A minibinder at a helical surface of an IclR-type helix-turn-helix protein

Target sequence: MTTKTATKKTATTAPKTLKDAATAGAVRLFRQRKNGTLRSLPYLSPGSDQRTQAEAVAARRDKGETAASIADDLNLSIATVRRMITNLLLAQQIENGEHADRYTPGETKVVISTVGEDAA

Starting binder sequence: SPSYYESEQELEAMVSLVRSLLRKKGLNYSPEEVRRAIKQAYEEKGGGYYIIESLLEAVERILKAQ

Predicted structure:
């Protein structure tokens, strides 16, 4: 028996698009690692504190500040600052219709990518 | 040249996103054209882009000037 959550909700209550599903918190986003396991990815919902913080970091980077200087200023690791930017890009992709083929209405787990840059 | 993006995956994500936004404006460019324009925008700025609207603006300018 599989352990997929909420697989029985497909027709009447499931969001029609990945964007709507992510915004509603109806899906968990994942990246598949090289060994086949899944790494959870946050969805930075528009207007959320995490989204606002990532947008502020992105604006500073865009003006030429380094990830290291931002990390020092905010008392965060450089990896955390970089991840905020990556998570923001993912949210923007979803908002603009990217990865839509990865979502089937009613599913609660969405694998965005198989393997990419695991660690810099 | 120096990398203004963290990975090739990040660059290709930007290419796909910019192409999608341009298509919504009725502008159809190949992935190759958009990638070159993005890299040119990076070089002209001397840094990466982290605000998609700013990148889109720069890319449109570059593509329309060719």
């Amino acid at each position: 028996m599989t352990t997929k959550t909420a697989t029985k909700k497909t027709a009447t209550t499931a969001p029609k698009t990945l964007k709507d599903a992510a915004t509603a918190g109806a899906v968990r986003l994942f990246r598949q690692r090289k060994n086949g396991t899944l790494r959870s990815l946050p969805y930075l919902s528009p207007g959320s504190d995490q989204r606002t913080q990532a947008e502020a970091v992105a604006a500073r980077r865009d003006k030429g500040e380094t990830a290291a200087s931002i990390a020092d200023d905010l008392n965060l690791s450089i990896a955390t600052v970089r991840r905020m930017i990556t998570n923001l890009l993912l949210a923007q992709q979803i908002e603009n219709g990217e990865h839509a083929d990865r979502y089937t209405p009613g599913e609660t787990k969405v694998v965005i990518s198989t393997v990419g840059e695991d660690a810099a | 040249s120096p990398s203004y993006y963290e990975s090739e995956q990040e660059l290709e994500a930007m290419v796909s996103l910019v192409r999608s936004l341009l298509r919504k404006k009725g502008l159809n460019y190949s992935p190759e054209e958009v990638r070159r324009a993005i890299k040119q925008a990076y070089e002209e700025k001397g840094g990466g882009y982290y605000i998609i609207e700013s990148l889109l603006e720069a890319v449109e300018r570059i593509l329309k000037a060719q």

The target was an HTH iclR-type domain-containing protein from Aeromicrobium, and the binder was a 66-residue minibinder. The binder's first helix lay along target L89, Q93, N96 and E98, while E6, in the preceding loop, paired with target R82. Binder K45 in the second helix, with Y50 and I51 in the loop after it, gathered around target D62.

All structures and binding outcomes here were computed, and none was measured. Each mutant was made from the baseline, meaning the best design so far, and its substitutions were carried forward only if it outperformed that design.

The first mutant was Q9H/Y50A. Q9, in the first helix, had rested against target V115. Y50 had covered target A58, R61 and D62, hydrogen bonding to R61 and, through its own backbone, to D62. The mutant scored far below the baseline, and no reliable bound arrangement emerged. Removing the tyrosine ring plausibly left that patch uncovered, although the histidine may have contributed.

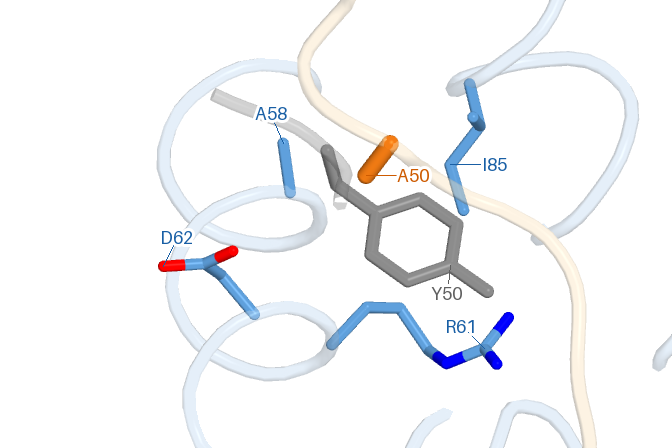
Y50A is shown beside target A58, R61, D62 and I85, with the old side chain gray, the new one orange and target residues blue. The close-ups each come from a single predicted structure, whose polar contacts are dashed; the text follows the consensus of the predictions, so the two can differ.

In Q9E/G48P, the glutamine beside target V115 became an acid, and a loop glycine that had grazed target D62 became proline. The modelled interaction got much stronger, and the mutant became the baseline. E9 made no lasting contact, whereas P48 lay against target G64. Binder L17 gained a hydrogen bond from its backbone to target E98, and binder S20 settled against the same residue. Proline restricts backbone motion and may have steadied the loop, but its effect was not separated from that of the glutamate.

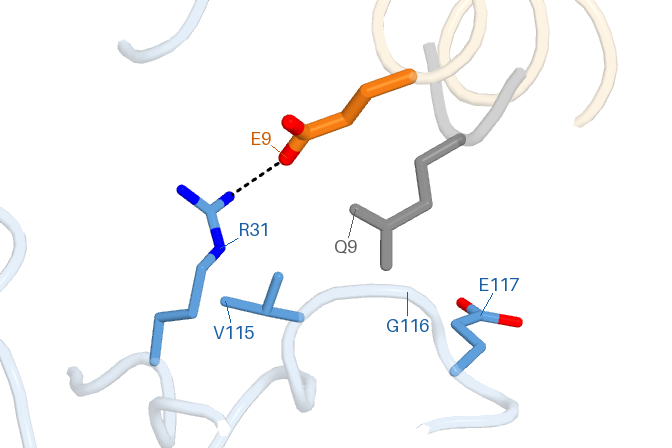
Q9E is shown with target R31, V115, G116 and E117.

E9L/Y50I replaced the unengaged glutamate and the tyrosine, which by then lay across target A58, R61, D62 and I85. This mutant outperformed the baseline in silico and took its place, with P48 retained. L9 met target T86, and I50 kept the tyrosine's packing partners and backbone bond while giving up the hydrogen bond to target R61. That arginine switched its salt bridge from binder E6 to E10. E6 gained packing and a hydrogen bond at target A67, and binder L17 lost touch with target N96. Added nonpolar contact and the rearranged charge pairs may both have helped.

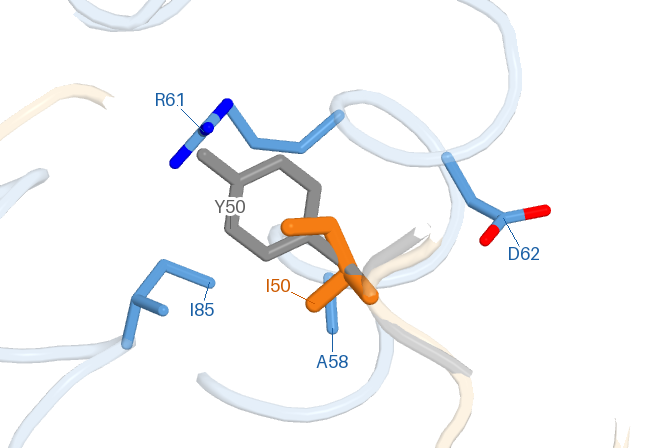
Y50I is shown against target A58, R61, D62 and I85.

E6K/M14T altered two separate contacts. E6 had nestled among target R61, A67 and R82, accepting a hydrogen bond from the A67 backbone and forming a salt bridge with R82, while M14 had touched target L89. The mutant underperformed by a wide margin in silico and could not be placed with confidence. Lysine probably faced repulsion from the arginines, and threonine offered less nonpolar reach than methionine.

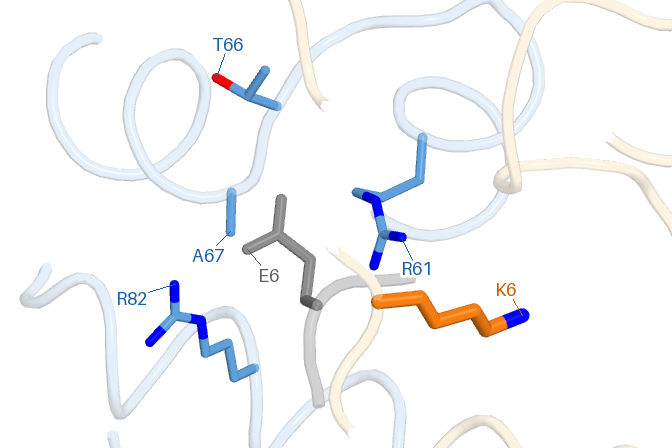
E6K is overlaid on the baseline pose near target R61, T66, A67 and R82.

L9Y/L21Q exchanged two leucines of the first helix, which had leaned on target T86 and N96, respectively. The modelled interaction got much weaker. Y9 still touched target T86, and Q21 formed a hydrogen bond to target N96, so the contacts did not readily explain the loss. A new hydrogen bond was no guarantee of a better design.

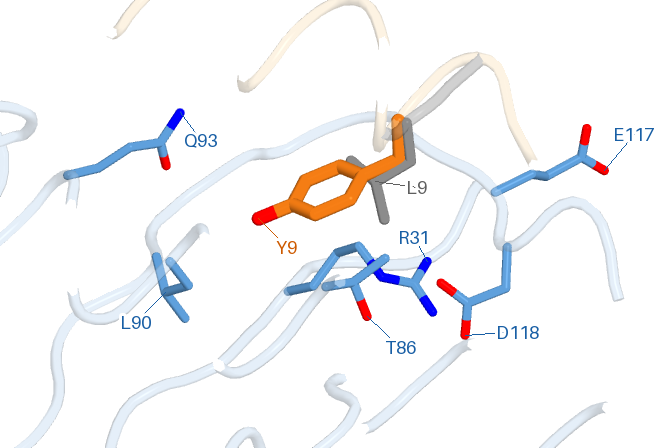
L9Y is shown with nearby target residues, including T86, L90 and Q93.

E10D/L17S shortened two side chains on the same helix. E10 had paired with target R61 and touched I85, and L17 had sat among target L89, Q92 and Q93. The pair scored far below the baseline, with no dependable pose. Aspartate kept the charge but may have fallen short of the arginine, while serine probably could not fill the leucine's space.

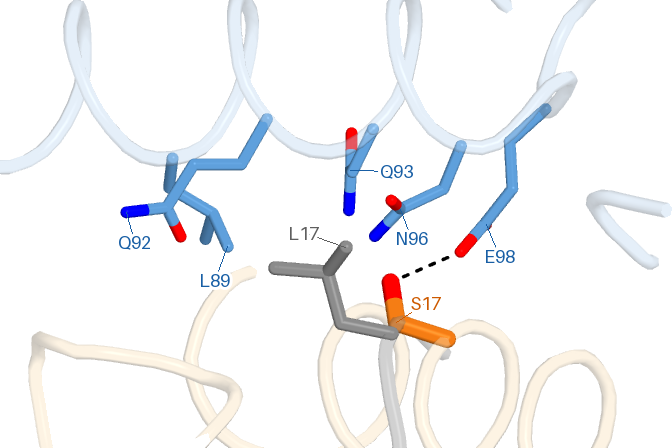
L17S is shown among target L89, Q92, Q93, N96 and E98.

S20N/K45A changed polar contacts on two helices. S20 had hydrogen bonded to target N96 and touched E98, while K45 had held target D62 through a salt bridge and a hydrogen bond to its backbone. In silico, the mutant underperformed heavily, and its position on the target was uncertain. Alanine could make neither of the lysine's bonds, a plausible cost whatever the asparagine did.

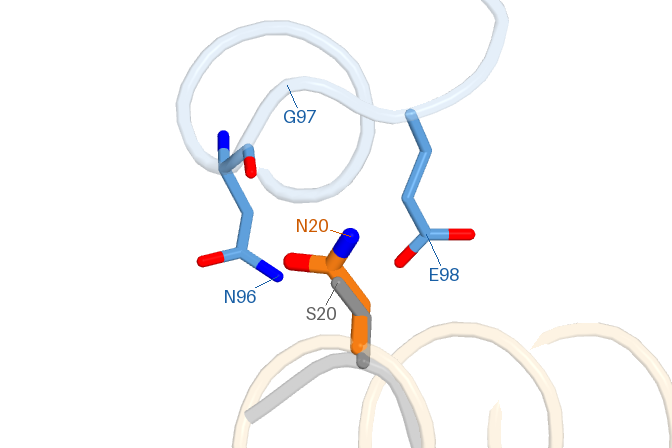
S20N is overlaid on the baseline pose beside target N96, G97 and E98.

In E6F/S20P, phenylalanine replaced the glutamate paired with target R82, and proline replaced the serine bonded to target N96. The modelled interaction weakened sharply, leaving no trustworthy complex. Neither new side chain could supply the old polar bonds, and proline, lacking a backbone amide hydrogen, may also have distorted the first helix.

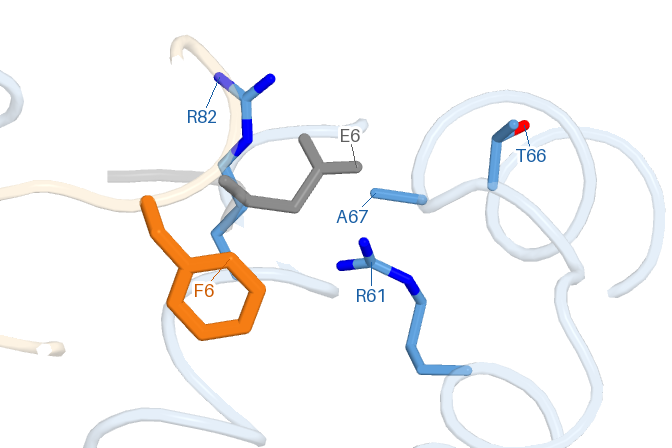
E6F is shown with target R61, T66, A67 and R82.

E6R/I50V reversed the charge facing target R82 and trimmed the isoleucine that lay on target A58, R61, D62 and I85. It scored far below the baseline and found no convincing placement. An arginine among target arginines seemed a likelier cause than one missing carbon, although valine was not tested alone.

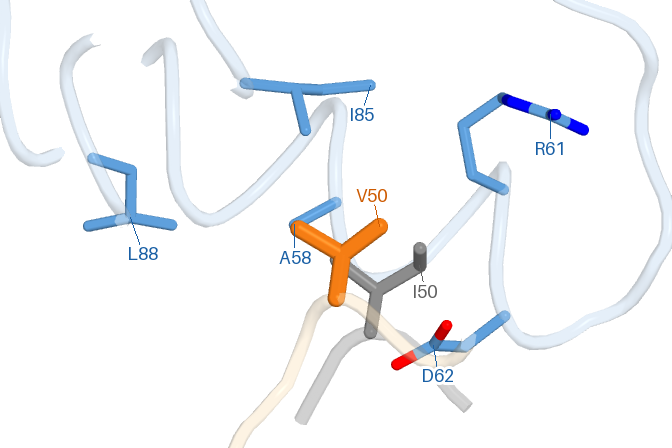
I50V is shown against target A58, R61, D62, I85 and L88.

E6R/L17F combined the same reversal near target R82 with an aromatic ring in place of the leucine touching target L89, Q92 and Q93. The mutant greatly underperformed in silico, and its contacts could not be assigned. Charge repulsion could have sufficed, so the result said little about whether phenylalanine fitted.

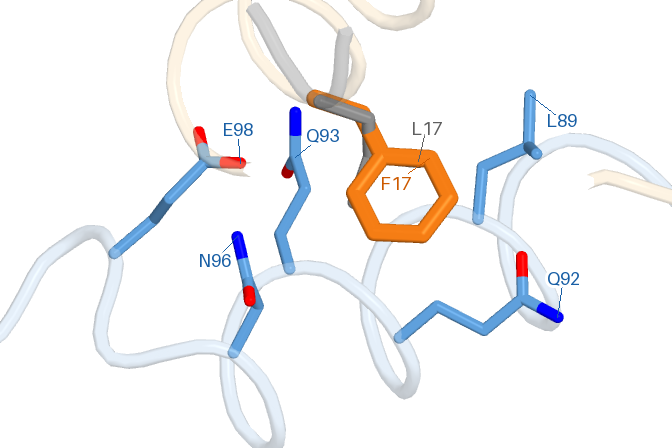
L17F is overlaid on the baseline pose among target L89, Q92, Q93, N96 and E98.

Y5Q/A13S changed a loop tyrosine that had only brushed target R61 and a helical alanine that had sat against target L89. The modelled interaction became far weaker, with no well-defined pose. Serine favors helices less than alanine and would have brought a hydroxyl to a nonpolar contact. The tyrosine might also have supported the binder's own structure.

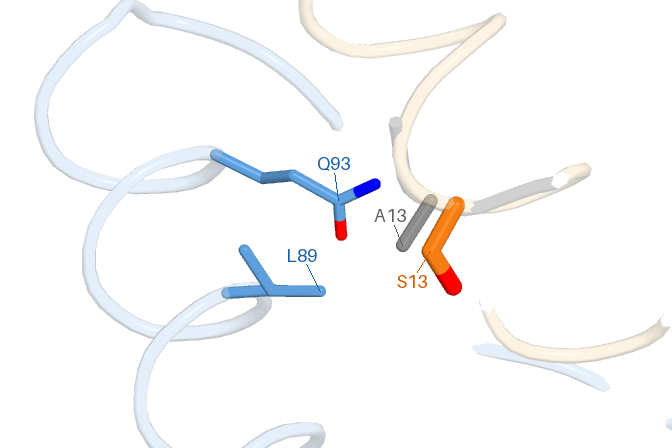
A13S is overlaid on the baseline pose beside target L89 and Q93.

S20K/L21N altered neighbors that had both met target N96, the serine by a hydrogen bond and the leucine by packing. This mutant scored far below the baseline, and how it would sit remained unresolved. Lysine might have been attracted to nearby target E98, but any such benefit was apparently outweighed, perhaps by a poorer fit around N96.

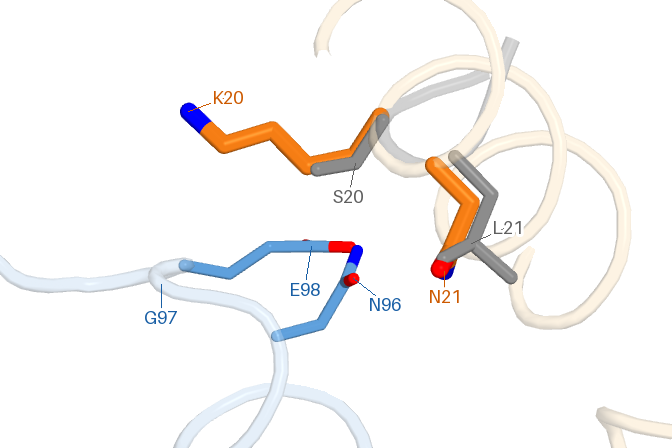
S20K and L21N are shown with target N96, G97 and E98.

L9D/I50R put charges where leucine had touched target T86 and isoleucine had covered target A58, R61, D62 and I85. It underperformed severely in silico and yielded no credible arrangement. Arginine could in principle have paired with target D62, but it would also have approached R61. Burying either new charge probably carried a cost in lost hydration.

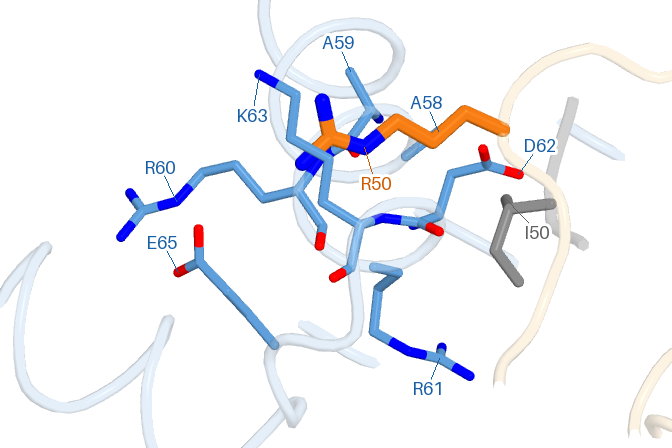
I50R is overlaid on the baseline pose near target residues including A58, R61, D62 and K63.

S16H/P48W enlarged a first-helix serine that had hydrogen bonded to target E98 and the loop proline, which in this baseline only skimmed target R61 and D62. A much weaker modelled interaction followed, without a secure pose. Histidine may have been too bulky to reproduce the serine's bond, and tryptophan may have crowded the interface or loosened the loop.

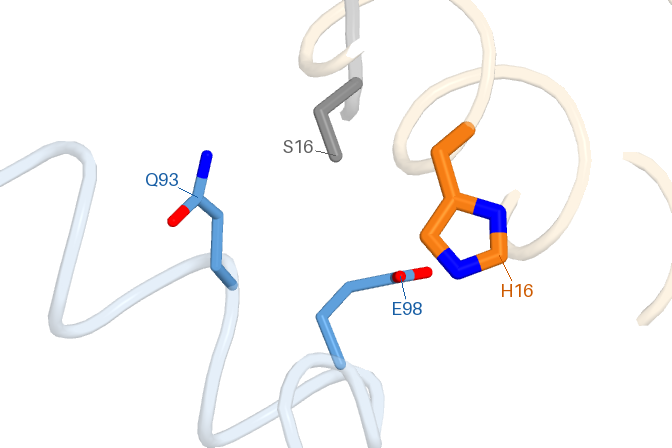
S16H is shown beside target Q93 and E98.

E6Q/S20R turned the acid paired with target R82 into an amide and lengthened the side chain beside target N96 and E98. The mutant scored far below the baseline, and no placement was reliable. Glutamine preserved size and hydrogen bonding capacity, which suggested that the charge itself mattered, though crowding by the new arginine was an equally possible cause.

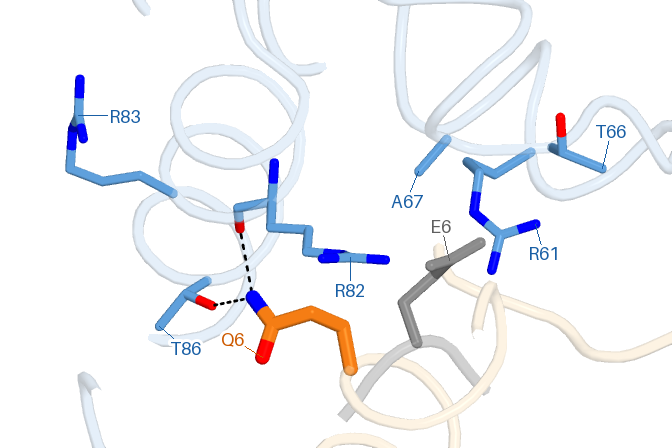
E6Q is shown with target residues including R61, A67, R82 and R83.

E6D/I51L kept the chemical class of both residues. E6 had spanned target A67 and R82, while I51 had rested on target D62 and bonded to it through the binder backbone. The modelled interaction got far weaker, and the bound geometry was uncertain. The shorter acid may have lacked reach, or leucine's different branching may have disturbed the loop.

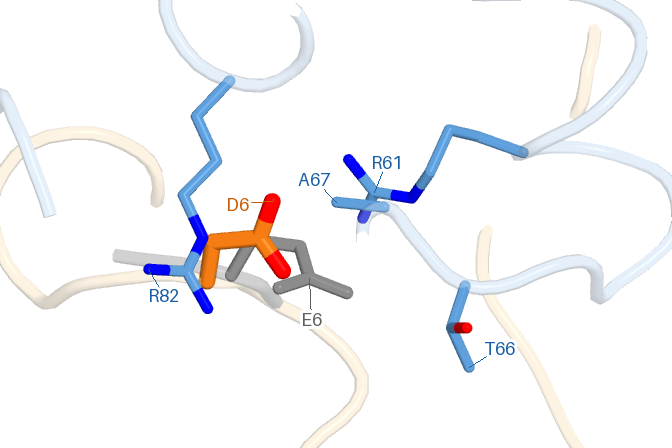
E6D is overlaid on the baseline pose near target R61, T66, A67 and R82.

S20N/Y49H replaced the serine at target N96 and E98 and a loop tyrosine with only glancing contact to target D62. The mutant underperformed greatly in silico. It adopted a different pose, in which N20 hydrogen bonded to the backbone of target D101 and touched R102, while H49 met target N35 and T37. These contacts belonged to a relocated binder and apparently did not compensate for the original arrangement.

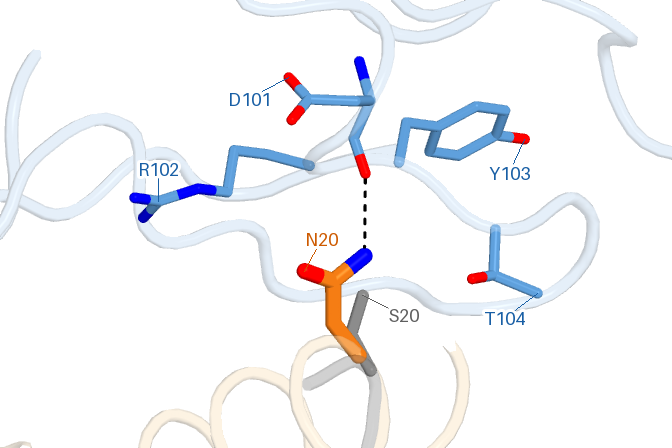
S20N is shown near target D101, R102, Y103 and T104, with the baseline binder superposed on the mutant's pose.

E6D/I51N shortened the acid lying among target R61, A67 and R82 and put a polar residue in place of the isoleucine on target D62. It scored far below the baseline. D6 still touched target R82 but lost the salt bridge, along with its contacts to R61 and A67. N51 kept the backbone bond to target D62 but no longer packed against it. Both losses suggested that side-chain length and shape mattered, though their shares were unknown.

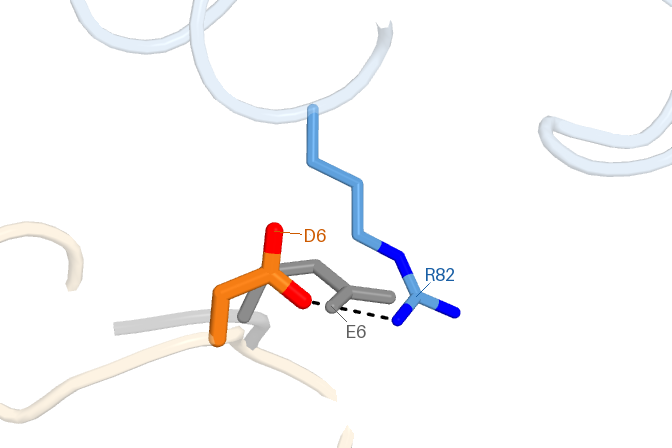
E6D is shown beside target R82, with the baseline binder superposed on the mutant's pose.

The best design overall was Q9L/G48P/Y50I, with position 9 having passed through glutamate. It scored far above the starting binder, and its interface was predicted with confidence.

Final binder sequence: SPSYYESELELEAMVSLVRSLLRKKGLNYSPEEVRRAIKQAYEEKGGPYIIIESLLEAVERILKAQ

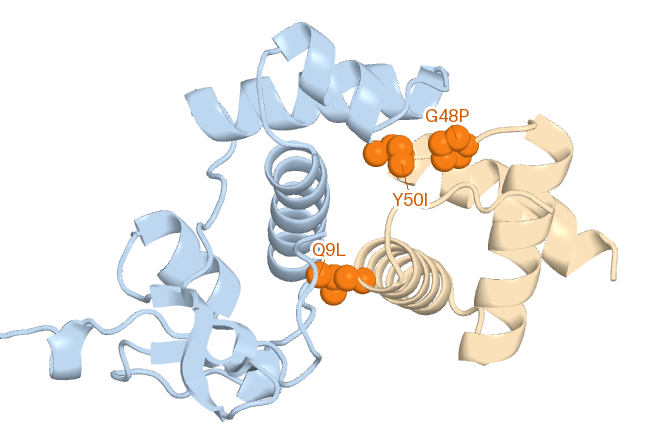
The whole final complex is shown with the target pale blue, the binder pale orange and the side chains that differ from the start as orange spheres.

Because substitutions came in pairs, the preference at any one position remained an inference. At the target's basic patch, the predictions favored glutamates at binder positions 6 and 10, long enough to reach target R82, the A67 backbone and R61. Along the first helix they favored a nonpolar face of L9, A13, M14, L17 and L21 against the target stretch from T86 to N96, with small hydrogen-bonding serines at 16 and 20 toward target E98 and N96. Binder K24 also bonded to target N96 but was never varied. Around target D62, the favored combination was lysine at 45, proline at 48 and isoleucines at 50 and 51, which joined close packing to backbone hydrogen bonds.

The changes to avoid, on these predictions, were reversing, neutralizing or shortening the acid at binder position 6, making the nonpolar face more polar, replacing the serines with larger residues or proline, and giving up the lysine or the loop's close fit against target D62.